User: The target is a YraN family protein from an unclassified Rhizobium.

Target sequence: MTAPSRDRRRAFFRGHVAEHIAAFYLIAKGYRIMAMRYKTRSGEIDIIARKKDLAVFIEVKARASIEDGLNAVTAETQERIRRASDIWISRRPHPVDLGMRYDVLVVRPWRWPAHFISYF

Starting nanobody: EVQLVESGGGLVQPGGSLRLSCAASGRTSGIIVMGWFRQAPGKGRELVASISVIGGITYYPDSVEGRFTISRDNAKRMVYLQMNSLRAEDTAVYYCAALKLGGGGAVLEYWGQGTQVTVSS

The predicted pose of the binder on its target:
């Protein structure tokens, strides 16, 4: 086997494993995880995290390479995340006190995650 | 409610090995990832190993890659950290952690009390 077993690699790409790993990675960087798979009629956000007065909306991409992960973040995806983030922010007690940031986190099988801050 | 209890810490010489264990009890259904963090005095908490429940996918930072191995047993209520080729900079309190999904996208974090690892000649 020159790569992880077919079953474990397949599970990585189908089972939201990348999002689960990403959450631990973000906790290690000092973020609090506020929600995972936050859904609205207008869009969905993979992870919502917070660090002090900064709300961070993260798109997680499970890909074999960093380039493929970044290329998969389309303008349509970005707009849906912005719409969903507006809804999430509006439900906070003091929304005007929170900054907003949009990140991408690329997770490859068996590789440390790559975090792209303020990607869009 | 989930409870995590670590064991296996202690004093070891540089180059030595230790195996940490983490016993999970309570309502463990819904745990999605487990792992080990460490914290040295005056420093922030550092993730040193994680393992996904689905697929058993492991991740390590460069600082421990090739030296530390995380595993789960078949009962899926124990998580281990095998630490080999230990160095003085590995000295820290080691914490077991788990994330559990609740309803509606809620995320619950669980932490153990920590176990001390000291690498000293």
């Amino acid at each position: 086997m020159t790569a992880p077993s077919r079953d474990r690699r397949r599970a990585f790409f189908r089972g939201h494993v990348a999002e689960h790993i990403a959450a631990f990675y973000l906790i290690a960087k000092g973020y609090r995880i506020m929600a995972m798979r936050y859904k609205t009629r207008s869009g969905e956000i993979d992870i919502i995290a917070r660090k002090k007065d900064l709300a961070v909306f993260i798109e997680v991409k499970a890909r074999a390479s960093i380039e493929d992960g970044l290329n998969a973040v389309t303008a349509e995806t970005q707009e849906r995340i912005r719409r969903a983030s507006d809804i999430w922010i509006s439900r906070r007690p003091h929304p005007v006190d929170l900054g907003m940031r949009y990140d991408v986190l690329v997770v490859r099988p068996w590789r440390w995650p790559a975090h792209f801050i303020s990607y869009f | 409610e989930v409870q995590l209890v670590e064991s296996g810490g202690g004093l070891v010489q540089p180059g030595g090995s230790l195996r940490l264990s983490c016993a999970a009890s309570g309502r463990t259904s819904g745990i999605i990832v487990m792992g080990w963090f460490r914290q040295a005095p005056g420093k922030g908490r550092e993730l040193v190993a994680s393992i996904s429940v689905i697929g058993g996918i492991t991740y390590y930072p460069d600082s421990v890659e090739g030296r530390f191995t995380i595993s789960r047993d078949n009962a899926k209520r124990m998580v281990y950290l095998q630490m080999n080729s230990l160095r003085a900079e590995d000295t820290a309190v080691y914490y077991c952690a788990a994330l559990k999904l609740g309803g509606g996208g809620a995320v619950l974090e669980y932490w153990g009390q920590g176990t001390q690892v000291t690498v000293s000649s």

All structures and effects here are computed predictions, with nothing measured in a lab.

The first trial makes Y59H and G105S in the binder, numbering each chain sequentially. Y59 touches target I21, V107, W110, R111 and W112 and hydrogen-bonds to R108's backbone, while G105 pairs backbones with target M36. What happens?

Advisor: Predicted binding is stronger, so both substitutions carry forward. H59 bonds to target W110's backbone instead, and S105 keeps its pairing while reaching target Y38. Either change could account for the gain.

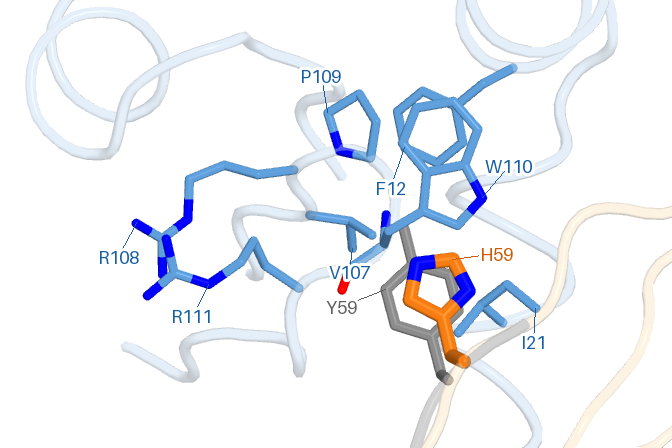
Y59H near target I21, R108 and W110, with the old side chain gray, the new orange and target residues blue. The close-ups each come from a single predicted structure, whose polar contacts are dashed; only those that persist from model to model count as bonds in the text.

User: What about I57G with V107I? Binder I57 rests against target R8, F12, V17 and W110, and binder V107 against target I33 and M36.

Advisor: The pair is predicted to weaken binding greatly. No reliable placement emerges, so the contacts are unknown, though glycine plausibly leaves a hydrophobic patch uncovered.

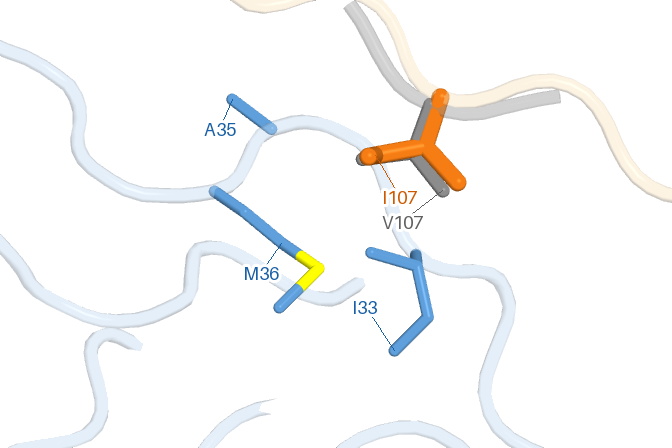
V107I beside target I33, A35 and M36.

User: And G35A with A97N? G35 grazes target F24, and A97 sits against it.

Advisor: This is expected to hurt badly. The binder shifts, neither new residue holds a steady contact, and I57 leaves target R8 and F12. There may be little room for larger side chains beside F24.

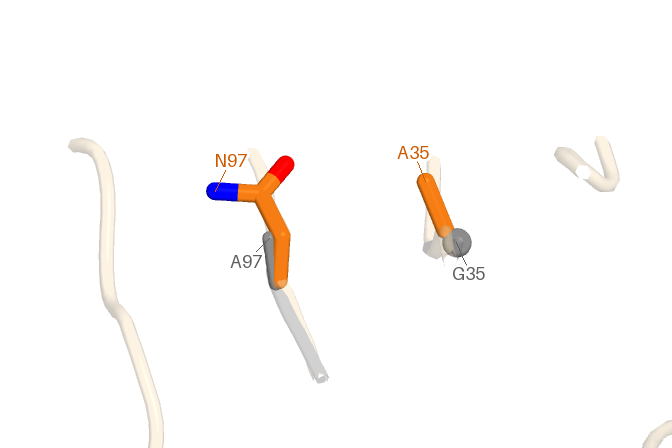
A97N and G35A, with the old binder laid onto the new pose.

User: How do A97P and E109Y fare? A97 meets target F24, and E109 lies against target I27.

Advisor: The variant is predicted to bind far worse. P97 retains F24, and Y109 keeps I27 while adding packing and a hydrogen bond at target I33. However, binder V33 loses target H20 and binder W111 loses target I27. Proline may distort the base of CDR3.

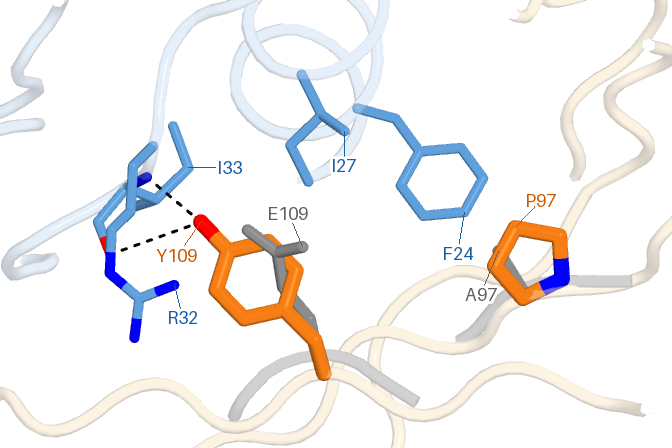
E109Y and A97P near target F24, I27 and I33.

User: Suppose I32Q accompanies A97M? I32 touches target H20 and M36, and A97 touches target F24.

Advisor: Predicted binding is much weaker. Q32 keeps only H20. M97 still meets F24, but nearby binder L99 comes away from target A23 and I27, suggesting that extra bulk disturbs the fit against this helix.

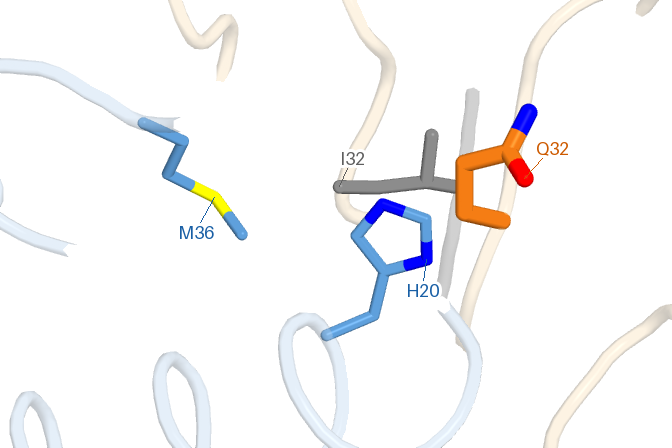
I32Q beside target H20 and M36.

User: What of A98I and L99Y? A98 only brushes target F24, whereas L99 nestles against target A23, F24 and I27.

Advisor: They are predicted to be strongly deleterious. I98 makes no lasting contact, Y99 retains just I27, and binder F37 loses that same residue. An aromatic ring probably fits this nonpolar surface less well than leucine.

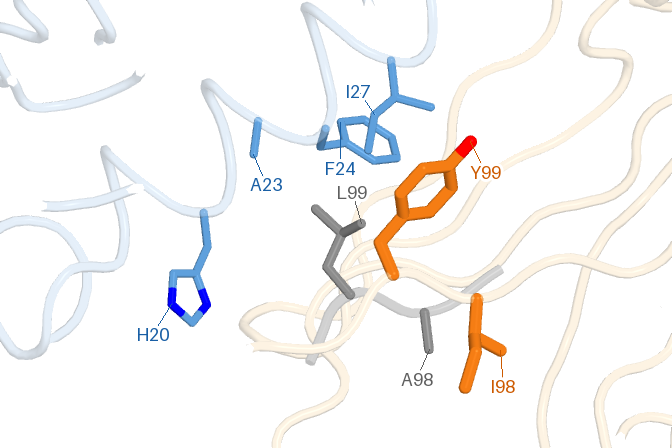
L99Y and A98I near target A23, F24 and I27.

User: What if I57G comes with the reversion H59Y? I57 covers target R8, F12, V17 and W110; H59 contacts target I21, W110, R111 and W112.

Advisor: That is predicted to weaken binding. G57 has no stable contact, and Y59 keeps I21 and W112 but lacks the bond to W110's backbone. Reduced CDR2 packing is a likely cause, though neither substitution is tested alone.

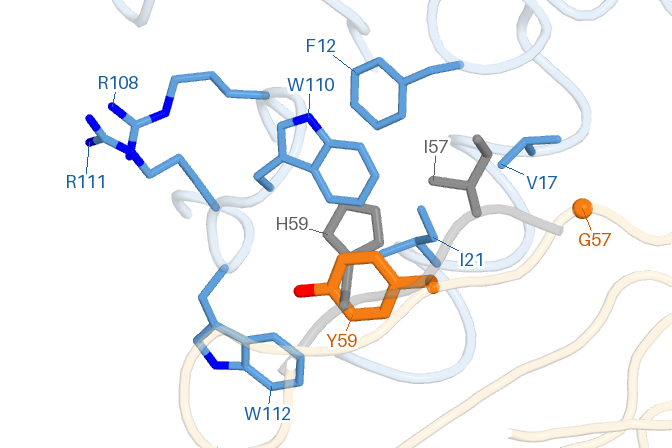
H59Y and I57G among target F12, V17, I21, W110 and W112.

User: And I57L with L99R? I57 lies on target R8, F12, V17 and W110, and L99 on target A23, F24 and I27.

Advisor: These are expected to hurt considerably. L57 holds only F12 and W110, while R99 hydrogen-bonds to target H20 but gives up I27. The polar contact apparently cannot make up for lost hydrophobic packing.

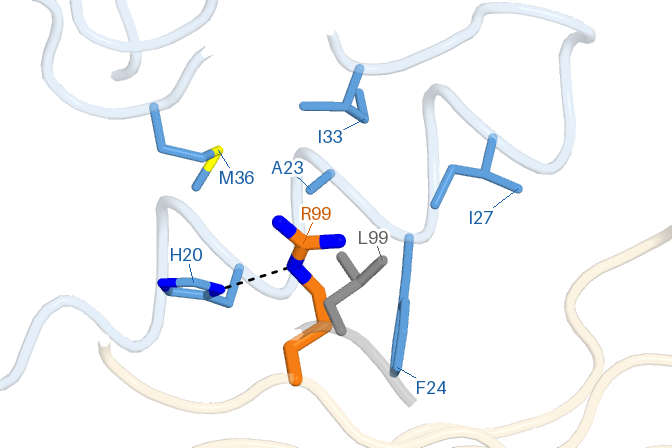
L99R near target H20, A23, F24 and I27.

User: How about A97L and S105P? A97 adjoins target F24, and S105 pairs with target M36's backbone and touches Y38.

Advisor: This design is predicted to bind worse. L97 stays on F24, and P105 preserves the backbone bond while trading Y38 for target A35. Binder H59 also loses its bond to target W110. Crowding at 97 or the trade at 105 could be responsible.

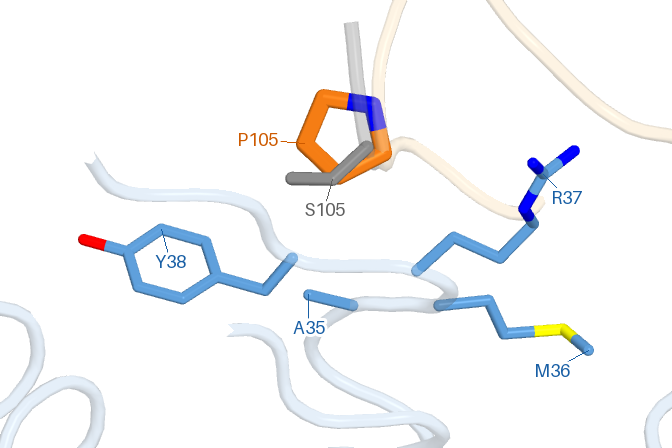
S105P alongside target A35, M36 and Y38.

User: What do S50F and T58I do? S50 touches target F24, and T58 skims target W110.

Advisor: Predicted binding is far weaker. F50 adds target I21 and I58 remains peripheral, but binder F37 loses target I27 and H59's bond to target W110 disappears. The large ring may push its neighbors out of place.

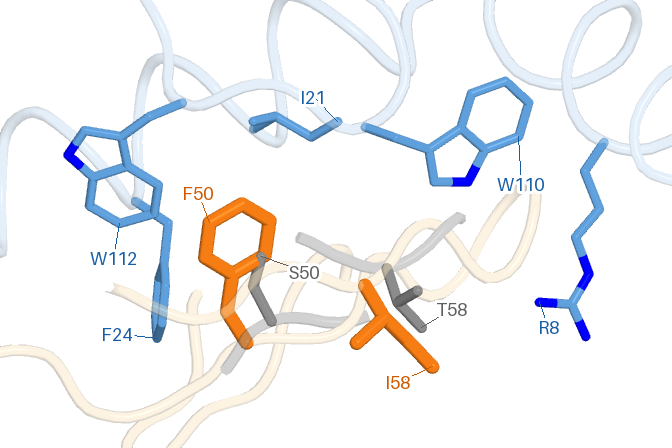
S50F and T58I near target I21, F24 and W110.

User: And I32K with A98Y? I32 contacts target H20 and M36, while A98 scarcely reaches target F24.

Advisor: The pair is predicted to be roughly neutral, and the best design so far stays unchanged. K32 keeps only H20, and Y98 hardly engages F24. Elsewhere, new CDR2 contacts with target A11 and P109 may offset losses at target V17, A23 and F24.

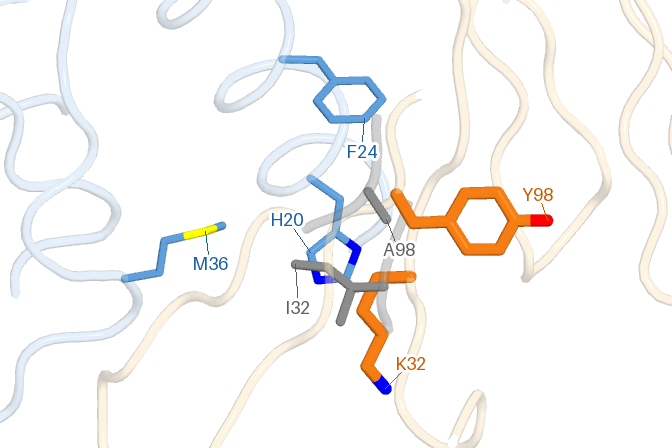
I32K and A98Y near target H20, F24 and M36.

User: What follows from G35V and L99F? G35 lies at the edge of target F24, and L99 covers target A23, F24 and I27.

Advisor: They are predicted to weaken binding sharply. The binder cannot be placed with confidence, so contacts offer no explanation. Crowding around F24 is one possibility.

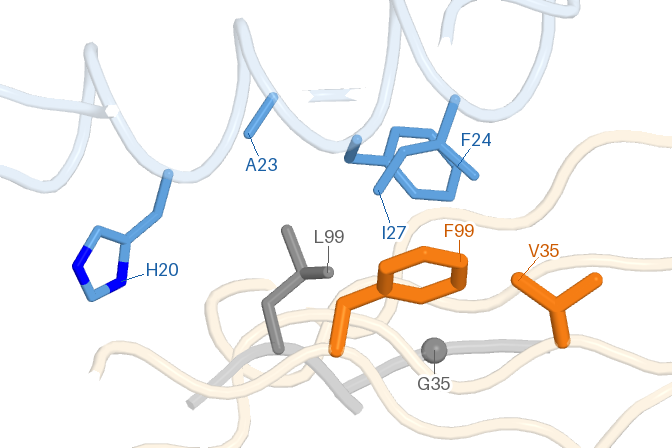
L99F and G35V with target A23, F24 and I27.

User: How does S50M do with G55N? S50 sits on target F24, and G55 lightly touches target R8 and A11.

Advisor: The combination is expected to hurt. M50 spreads across target H20, I21 and F24, and N55 bonds to A11's backbone. Yet binder A97 loses F24 and L99 loses target A23, so bulk at 50 again seems to displace other contacts.

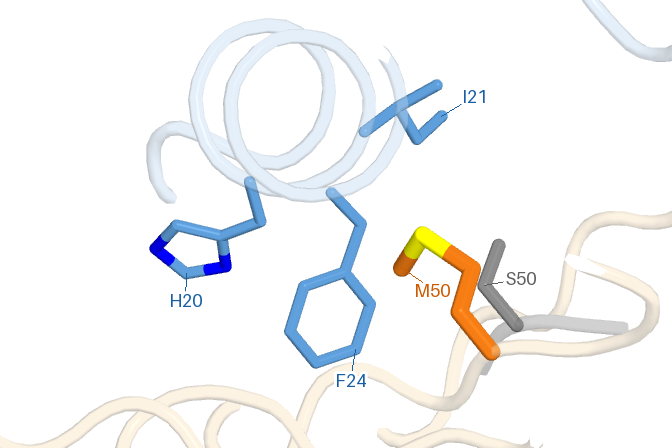
S50M beside target H20, I21 and F24.

User: What about I32S and L99I? I32 meets target H20 and M36, and L99 meets target A23, F24 and I27.

Advisor: Predicted binding is weaker. S32 exchanges M36 for target V17 and a bond to target G15's backbone, while I99 loses I27. Shape may matter at 99 as well as hydrophobicity, although S32 could share the blame.

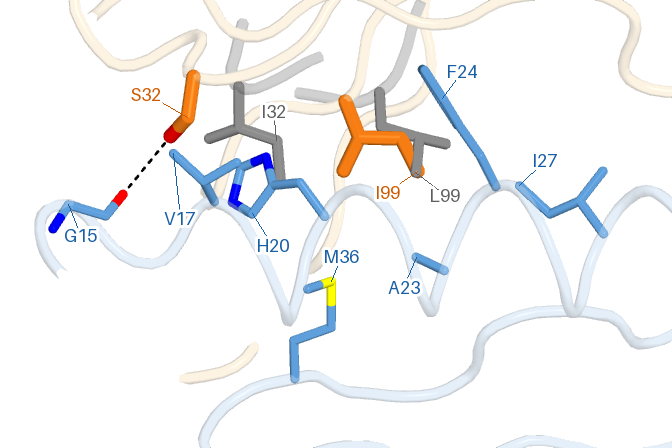
L99I and I32S among target G15, V17, H20, F24 and I27.

User: And S52D with G55S? S52 rests on target V17, and G55 grazes target R8 and A11.

Advisor: This is predicted to strengthen binding, and both are kept. D52 retains V17 and hydrogen-bonds to target H20, while S55's backbone bonds to R8. Binder I57 gains target A11, though some packing is lost, including S50's on target F24. A carboxylate suits histidine, so the new polar links plausibly help, but their separate contributions are unknown.

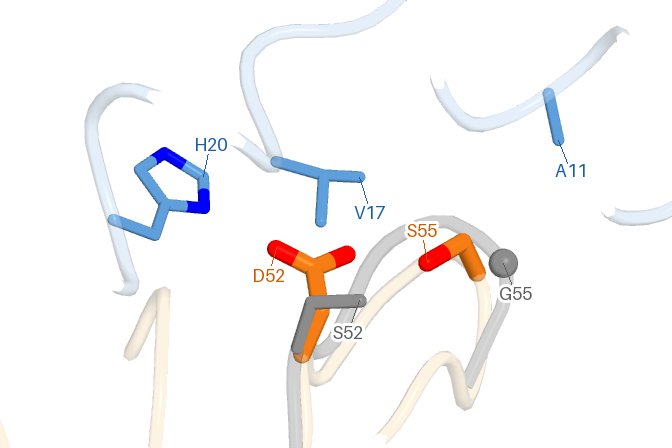
S52D and G55S near target A11, V17 and H20.

User: Which design comes out best overall?

Advisor: The one carrying S52D, G55S, Y59H and G105S. It is predicted to bind far better than the start, with a confidently modelled interface.

Its sequence: EVQLVESGGGLVQPGGSLRLSCAASGRTSGIIVMGWFRQAPGKGRELVASIDVISGITHYPDSVEGRFTISRDNAKRMVYLQMNSLRAEDTAVYYCAALKLGGGSAVLEYWGQGTQVTVSS

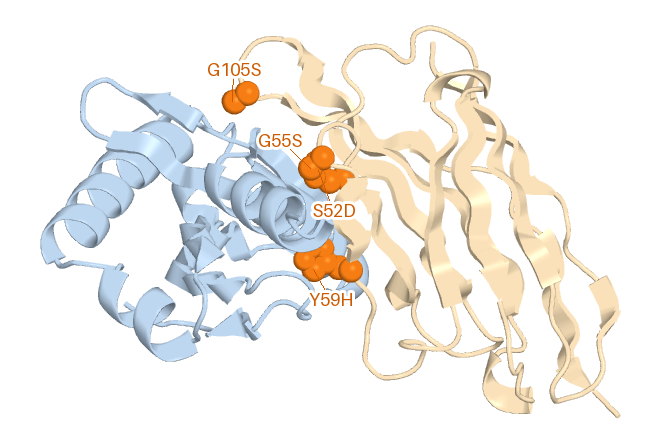
The final complex, with the target pale blue, the binder pale orange and the substituted side chains as orange spheres.

User: What does this target want from a binder?

Advisor: The predictions favor a close hydrophobic fit around target F24 and I27, supplied by binder V33, F37, L47, a small A97 and leucine at 99. They also favor isoleucine at 57 against target F12 and V17, while binder V107 covers target I33 and M36.

Around that core, they favor modest polar side chains: aspartate at 52 for target H20, histidine at 59 beside target W110 and W112, and serines at 55 and 105, whose backbones bond to target R8 and M36 respectively.

They disfavor enlarging binder positions 35, 50 or 97 and replacing I57 or L99, even when new contacts appear. Every trial pairs two substitutions, so these preferences for individual positions remain inferences.